# Side-chain choices in a minibinder against a nucleoside diphosphate kinase regulator

The binder covered a three-part surface on the nucleoside diphosphate kinase regulator from Alphaproteobacteria: a loop near the N-terminus, a helix rich in acidic residues, and a pair of strands with their connecting turn. A 77-residue minibinder, it met this surface with its first and third helices.

Target sequence: MPSPNLFPAVTLSSDDYVRLLGLAATSAASEPDVSDYLGAELERAMVVRSGEVMPTVVAMNARVTFRNEATGRVRTVTLVYPSEADLAAGKVSVLTPIGAALIGVAEGHSICWYTRSGEAKTLTVLEVEK

Starting binder sequence: MSEYERHLREMERQGEAFARRHPEYAAALREVVGDAREALRLIRSGDEAARARGRKLFQRYHNRFYRIVAKILRKEQ

In silico complex, binder last:
């Protein structure tokens, strides 16, 4: 059985793209590993007009259900900017390892990501809700 | 198979495909894939300090690899 594709397309609205670029740049000192990961994803992203992002693609403020492939556990989070993060409400900052991995990925696709300690992980996006 | 091995295999496969389409990037792609492979050897060492260094290096080379890919993709547009 072939291995899953771990290099999925990343698609962002122009508005999200511009804000995320700024975030990665201004956070490079405080979150160097996450900012570097997010920056690399942004550099390869396909940028489309706002409103043209498919509803199956993780956008900012989307509610995302994903599977941690190492544990099989499924989680649902809402992807937000850092000032809106609220763990009790399930709001996960895009400036976290999981948040940076999720942004721009479509349902059914898997992506490689790294914990803060550098441990390699894989997640699969199962469902995106606006 | 470890997650690092899975990630490295993907980089190797994609790196060779991009190198064939864009020979001018072949050396850079091969170098960073080789660096990631070396980091994996550190991850497998018996010393926890070396393993921790290897994990951070691997992540760094992974990001560098995809920055090279991003440059290639922009040229293909």
């Amino acid at each position: 059985m072939p291995s899953p594709n771990l290099f999925p397309a990343v698609t962002l609205s122009s508005d999200d793209y511009v804000r995320l670029l700024g975030l990665a740049a201004t956070s490079a000192a405080s979150e160097p590993d996450v900012s570097d990961y997010l920056g690399a994803e942004l550099e390869r992203a396909m940028v489309v007009r706002s409103g043209e992002v498919m509803p199956t693609v993780v956008a900012m403020n989307a509610r995302v259900t994903f599977r941690n492939e190492a544990t099989g556990r499924v989680r649902t989070v809402t992807l937000v900017y850092p000032s809106e993060a609220d763990l009790a409400a399930g709001k996960v900052s895009v400036l976290t390892p999981i948040g940076a991995a999720l942004i721009g990925v479509a349902e059914g696709h898997s992506i490689c990501w790294y914990t803060r300690s550098g441990e390699a992980k894989t997640l699969t996006v199962l469902e995106v809700e606006k | 198979m470890s997650e690092y091995e899975r990630h490295l295999r993907e980089m190797e496969r994609q790196g060779e495909a991009f190198a064939r389409r864009h020979p001018e990037y072949a050396a850079a792609l091969r170098e960073v894939v080789g660096d990631a492979r070396e980091a994996l050897r550190l991850i497998r060492s018996g010393d926890e300090a070396a393993r921790a260094r290897g994990r951070k290096l691997f992540q760094r080379y992974h990001n560098r690899f995809y920055r090279i890919v991003a440059k290639i993709l922009r040229k293909e547009q």

All structures and binding effects described here were computed from modelled interfaces, and none was measured. Each step compared a mutant with the incumbent, the best design up to that point.

## Step 1: p.Glu10Ile

Predicted affinity fell with p.Glu10Ile, in the binder's first helix. Glutamate had rested against target Leu6 and Phe7, but the mutant could not be placed reliably on the target. Hydrophobic neighbours might seem to invite isoleucine, yet the result suggested a role for the polar tip or unbranched stem of glutamate.

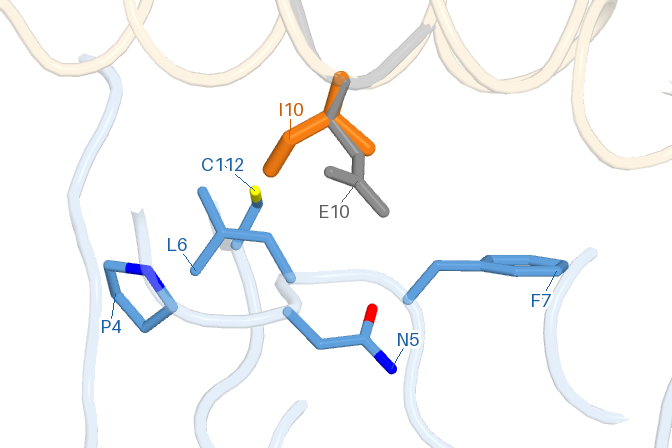
The p.Glu10Ile variant overlaid on the earlier pose, with the old side chain in gray, the new one in orange, and target Pro4, Asn5, Leu6, Phe7 and Cys112 in blue. Only one of the repeated predictions is pictured each time, with dashes for its possible hydrogen bonds; only those that persist from model to model count as bonds in the text.

## Step 2: p.Asn63Arg

In the third helix, p.Asn63Arg greatly underperformed the starting design in silico. Asparagine had touched target Asp36 and hydrogen-bonded to it, whereas arginine yielded no dependable model of the complex. A positive charge can complement an acidic surface, but this long side chain may have lacked room.

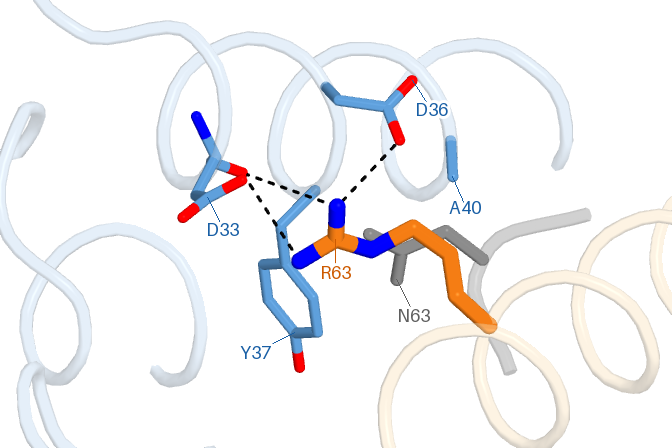
The p.Asn63Arg site with target Asp33, Asp36, Tyr37 and Ala40.

## Step 3: p.Glu10Leu

The mutation p.Glu10Leu was far inferior by the score. The contacts of glutamate with target Leu6 and Phe7 gave way to an uncertain binding arrangement. Leucine suits helices better than isoleucine does, so the loss of polarity or charge became a likelier shared explanation than helix strain.

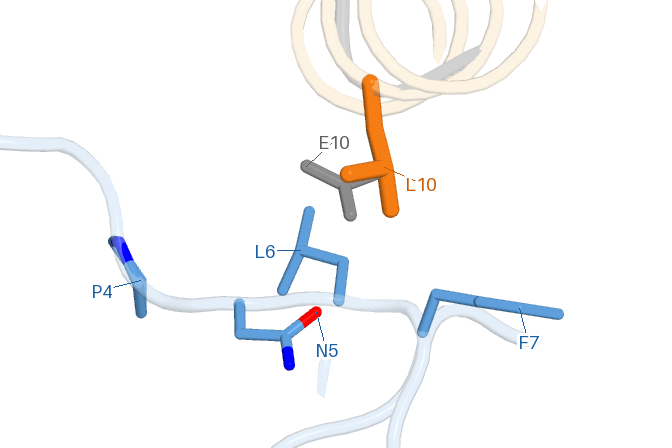
The p.Glu10Leu variant overlaid on the earlier pose, beside target Pro4, Asn5, Leu6 and Phe7.

## Step 4: p.Tyr4Pro

With p.Tyr4Pro, near the start of the first helix, the modelled interaction became much weaker. Tyrosine had lain against target Glu119 and Ala120 and hydrogen-bonded to the backbone of Gly118 and Ala120. The mutant had no trustworthy placement. Proline lacks both the reach and the hydroxyl of tyrosine, and it may also have disturbed the helix.

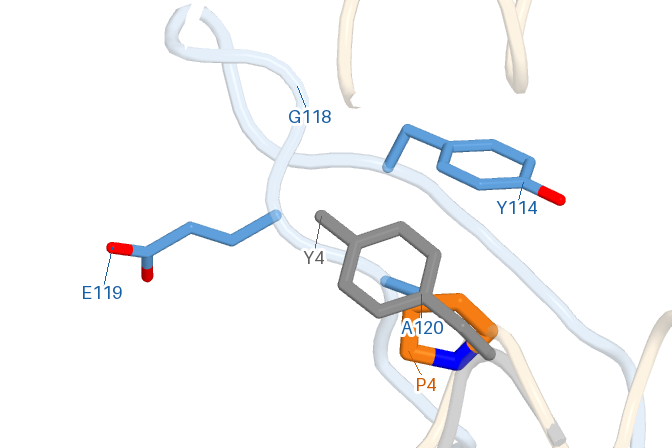
The p.Tyr4Pro variant overlaid on the earlier pose, near target Tyr114, Gly118, Glu119 and Ala120.

## Step 5: p.Phe58Ser

Predicted affinity dropped sharply with p.Phe58Ser, in the third helix. Phenylalanine had leaned on target Tyr114, and with serine the binder's position was unresolved. Exchanging a broad ring for a small polar group probably removed useful hydrophobic packing.

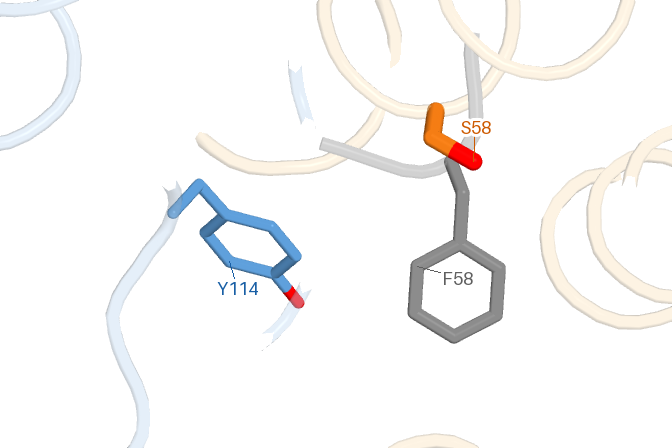
The p.Phe58Ser variant overlaid on the earlier pose, next to target Tyr114.

## Step 6: p.Tyr66Gln

The third-helix mutation p.Tyr66Gln greatly outperformed the starting design in silico. Tyrosine had contacted only target Phe7. Glutamine kept that contact and also lay against target Arg44, forming a hydrogen bond to it. A flexible amide plausibly suited this boundary between aromatic and charged residues.

Elsewhere, binder Gln14 gained a hydrogen bond to target Asn5 and binder Asn63 met target Tyr37, while binder Glu3 lost touch with target Lys121. The mutant became the incumbent.

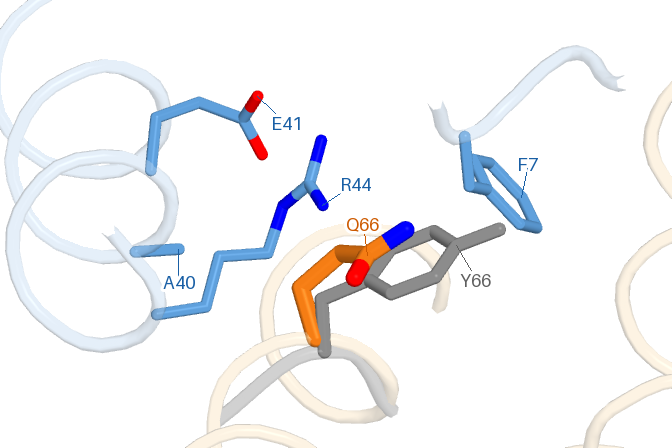
The p.Tyr66Gln site with target Phe7, Ala40, Glu41 and Arg44.

## Step 7: p.Gln66Trp

At the same position, p.Gln66Trp was far inferior to the new incumbent by the score. Glutamine had bridged target Phe7 and Arg44, but tryptophan produced no convincing complex. Its rigid double ring may have been too bulky for the site. Binder Gln66 was retained.

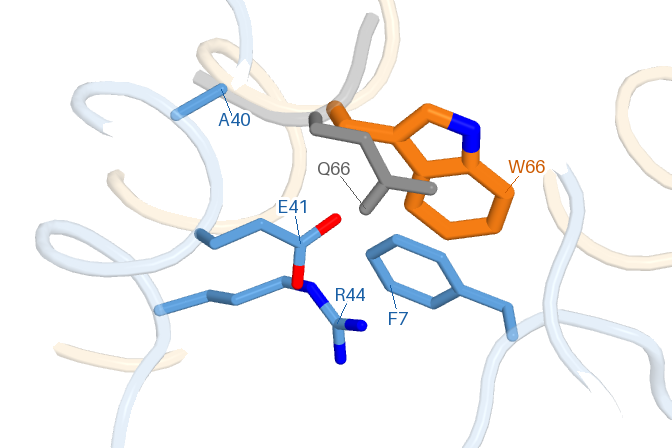
The p.Gln66Trp site with target Phe7, Ala40, Glu41 and Arg44.

## Step 8: p.Gln59Met

Predicted affinity rose with p.Gln59Met, in the third helix. Glutamine had touched target Tyr114 alone, whereas methionine also reached Asp33 and Gly118, and binder His62 gained contact with target Tyr37. The pliable, nonpolar chain probably filled the space between the target's helix and turn more fully. The mutation was carried forward alongside p.Tyr66Gln.

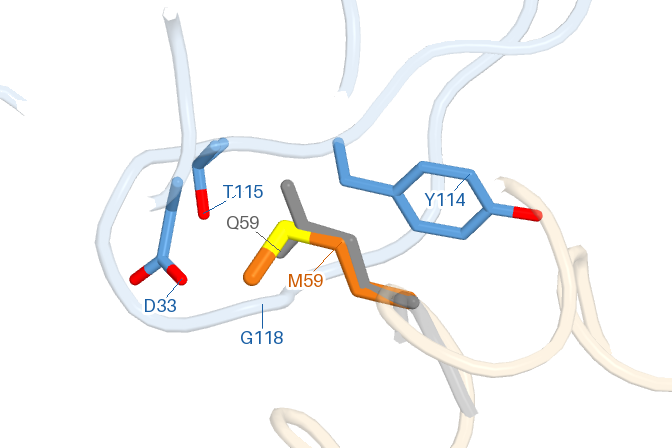
The p.Gln59Met site with target Asp33, Tyr114, Thr115 and Gly118.

## Step 9: p.Gln66His

The modelled interaction weakened with p.Gln66His. In this incumbent, glutamine touched target Phe7 and Arg44, though without the earlier hydrogen bond. Histidine kept Phe7 but traded Arg44 for Tyr37 and Glu41, hydrogen-bonding to the latter.

Other third-helix contacts appeared, but binder Glu10 and Met11 left target Phe7, and Glu10 lost a hydrogen bond to the backbone of target Leu6. As with tyrosine and tryptophan, a ring seemed to fit here less well than the slender amide.

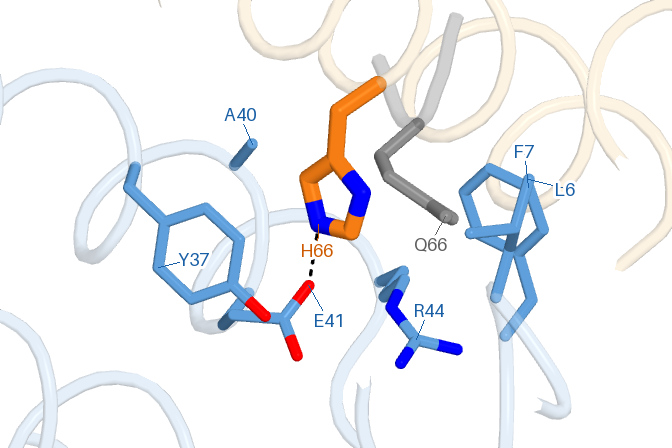
The p.Gln66His site with target Phe7, Tyr37, Glu41 and Arg44.

## Step 10: p.Glu3Met

Early in the first helix, p.Glu3Met underperformed in silico by a wide margin. Glutamate had contacted target Ala120 and hydrogen-bonded to Thr122. Methionine touched target Ala70, Ala120 and Thr122 without that bond, and binder Glu10 lost its bond to target Leu6. Broader packing apparently could not repay the lost polar interactions.

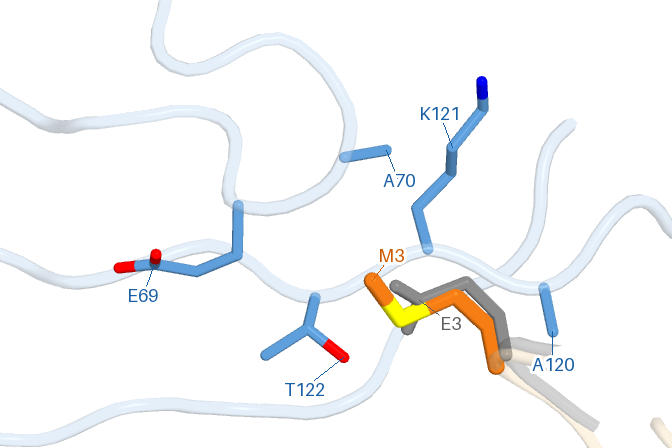
The p.Glu3Met site with target Ala70, Ala120, Lys121 and Thr122.

## Step 11: p.Asn63His

The mutation p.Asn63His brought a steep fall in predicted affinity. Histidine kept the contact with target Tyr37 and reached Asp33, but gave up both packing and hydrogen bonding with Asp36. Despite gains along the third helix, binder Glu10 and Met11 lost contacts with the target's N-terminal loop. Together with the arginine result, this suggested that the site favored a compact partner for target Asp36.

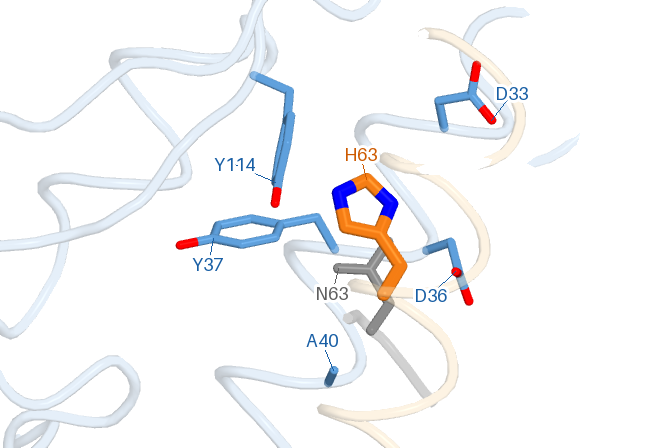
The p.Asn63His site with target Asp33, Asp36, Tyr37, Ala40 and Tyr114.

## Step 12: p.His7Phe

The first-helix mutation p.His7Phe was inferior by the score. Histidine had hydrogen-bonded to target Tyr114, Thr122 and the backbone of Lys121. Phenylalanine preserved packing with target Cys112, Tyr114 and Ala120 and added Leu6, but formed none of those bonds. Its ring seemed to replace the bulk of histidine without doing the work of its nitrogens.

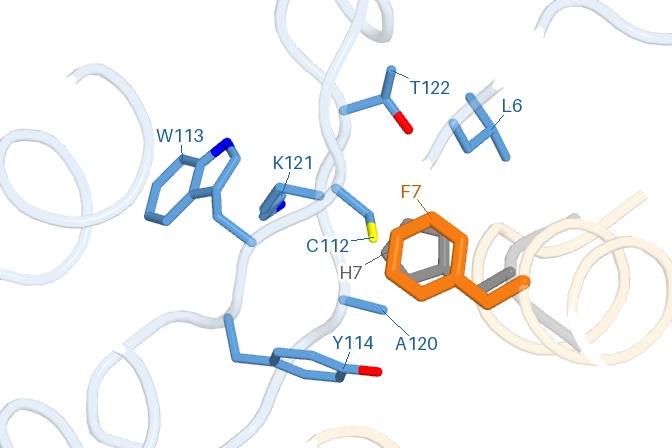
The p.His7Phe site with target Leu6, Cys112, Tyr114, Ala120, Lys121 and Thr122.

## Step 13: p.His7Arg

With p.His7Arg, the modelled interaction grew much weaker. Arginine kept the hydrogen-bond partners of histidine and added the backbone of target Trp113, so local bonding did not explain the outcome. However, it stopped packing against target Lys121, and binder Glu10 and Met11 lost contacts with the N-terminal loop. The position may have needed compact shape and polarity together.

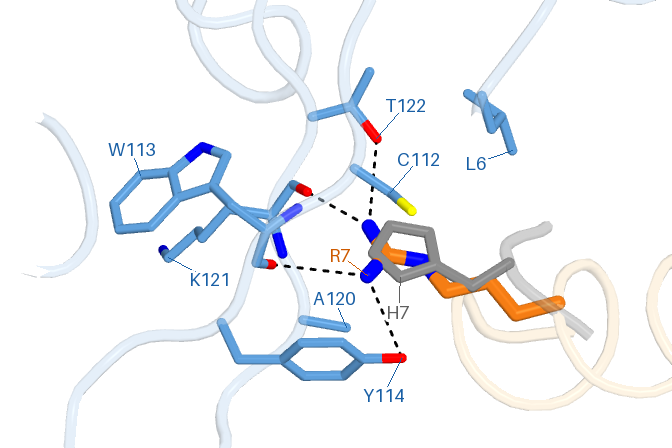
The p.His7Arg site with target Cys112, Trp113, Tyr114, Lys121 and Thr122.

## Step 14: p.Glu3Phe

In silico, p.Glu3Phe heavily underperformed the incumbent. No reliable arrangement emerged in which to examine its contacts. Like methionine, phenylalanine could not reproduce the hydrogen bond from glutamate to target Thr122, a plausible cost common to both mutations.

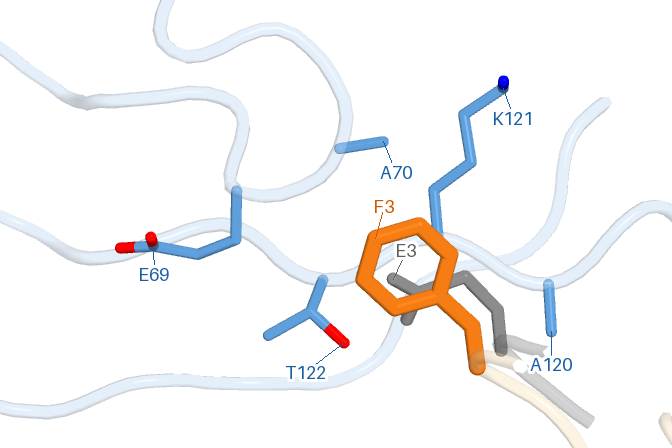
The p.Glu3Phe site with target Glu69, Ala70, Ala120 and Thr122.

## Step 15: p.Phe58Ser

Applied this time to the binder carrying Met59 and Gln66, p.Phe58Ser again lowered predicted affinity sharply. Serine still touched target Tyr114, but binder His7 lost both its packing and its hydrogen bond with that residue. New contacts between binder Arg6 and target Thr122 did not compensate. The phenylalanine ring may therefore have helped organize the cluster around target Tyr114.

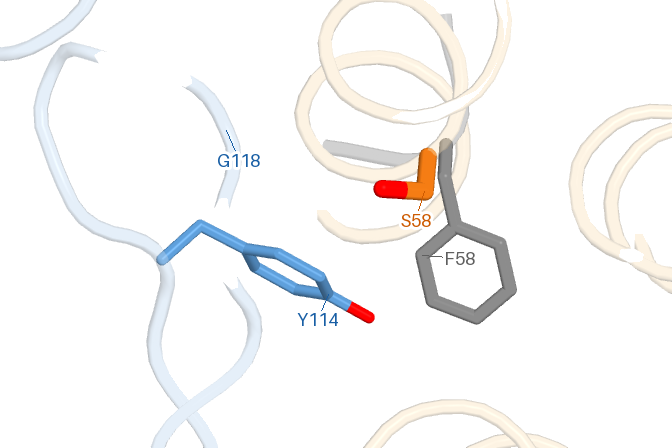
The p.Phe58Ser site with target Tyr114 and Gly118.

## Step 16: p.His62Ile

In the third helix, p.His62Ile proved far inferior by the score. Histidine had contacted target Phe7, Tyr37 and Tyr114, with a hydrogen bond to the last. Isoleucine retained only packing against Tyr114, and binder Glu10 and Met11 parted from target Phe7. The polar ring had linked all three parts of the target surface, which a branched aliphatic group apparently could not do.

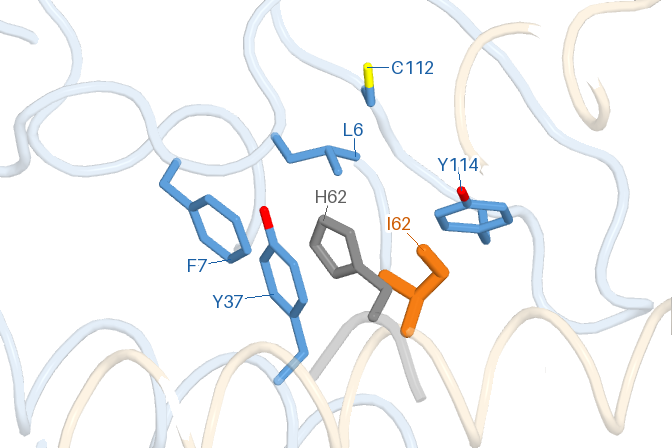
The p.His62Ile site with target Phe7, Tyr37, Cys112 and Tyr114.

## Step 17: p.Glu10Phe

The mutation p.Glu10Phe greatly weakened the modelled interaction. In the incumbent, glutamate lay along target Asn5, Leu6 and Phe7 and hydrogen-bonded to the Leu6 backbone. Phenylalanine, like isoleucine and leucine, left the binder without a credible placement, reinforcing the inference that this loop favored a polar partner here.

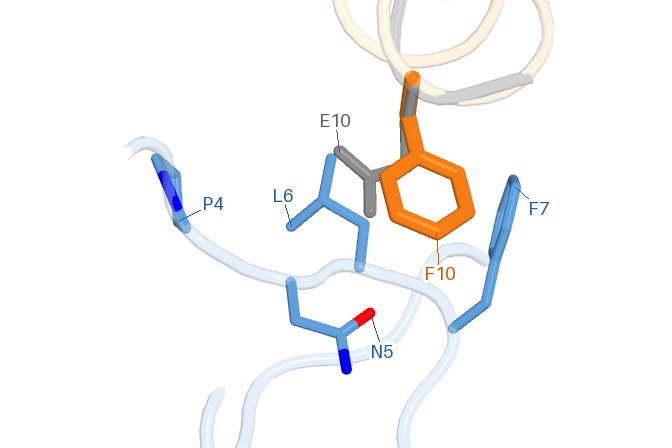
The p.Glu10Phe variant overlaid on the earlier pose, beside target Pro4, Asn5, Leu6 and Phe7.

## The final incumbent

The best design of the series carried p.Gln59Met/p.Tyr66Gln. It far outperformed the starting design in silico, and its interface was predicted with confidence.

Final binder sequence: MSEYERHLREMERQGEAFARRHPEYAAALREVVGDAREALRLIRSGDEAARARGRKLFMRYHNRFQRIVAKILRKEQ

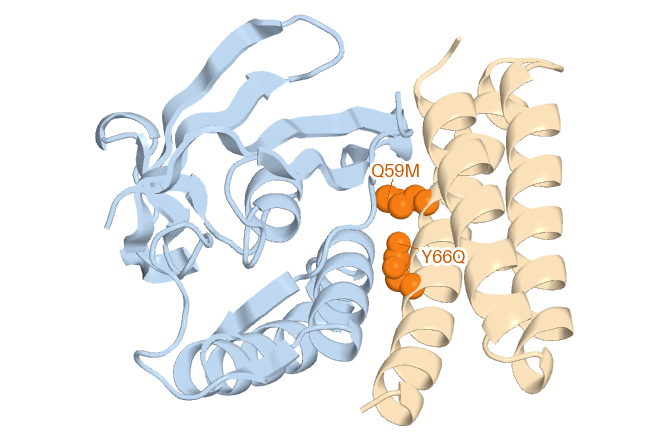
The whole final complex, with the target in pale blue, the binder in pale orange and the side chains of p.Gln59Met/p.Tyr66Gln as orange spheres.

## What the predictions favored

Against the target's strands and turn, the predictions favored a cluster around Tyr114: compact, hydrogen-bonding rings at binder His7 and His62, a large hydrophobic ring at Phe58 and a flexible nonpolar chain at Met59. Binder Glu3 and Tyr4 added hydrogen bonds to target Thr122 and the nearby backbone.

Along the target's helix, they favored amides, with a short one at binder Asn63 facing target Asp36 and a longer one at binder Gln66 spanning target Phe7 and Arg44. Binder Lys56 and Arg60 formed salt bridges with target Asp33, as binder Arg67 did with target Asp36 and Glu43, although these positions were never varied. At the target's N-terminal loop, binder Glu10 was preferred to every alternative tried.

The binder changes to avoid, by these predictions, were hydrophobic residues at positions 3 and 10, proline at 4, phenylalanine or arginine at 7, serine at 58, isoleucine at 62, larger side chains at 63 and rings at 66. New local contacts did not pay off in any variant that also loosened the modelled hold on the target's N-terminal loop.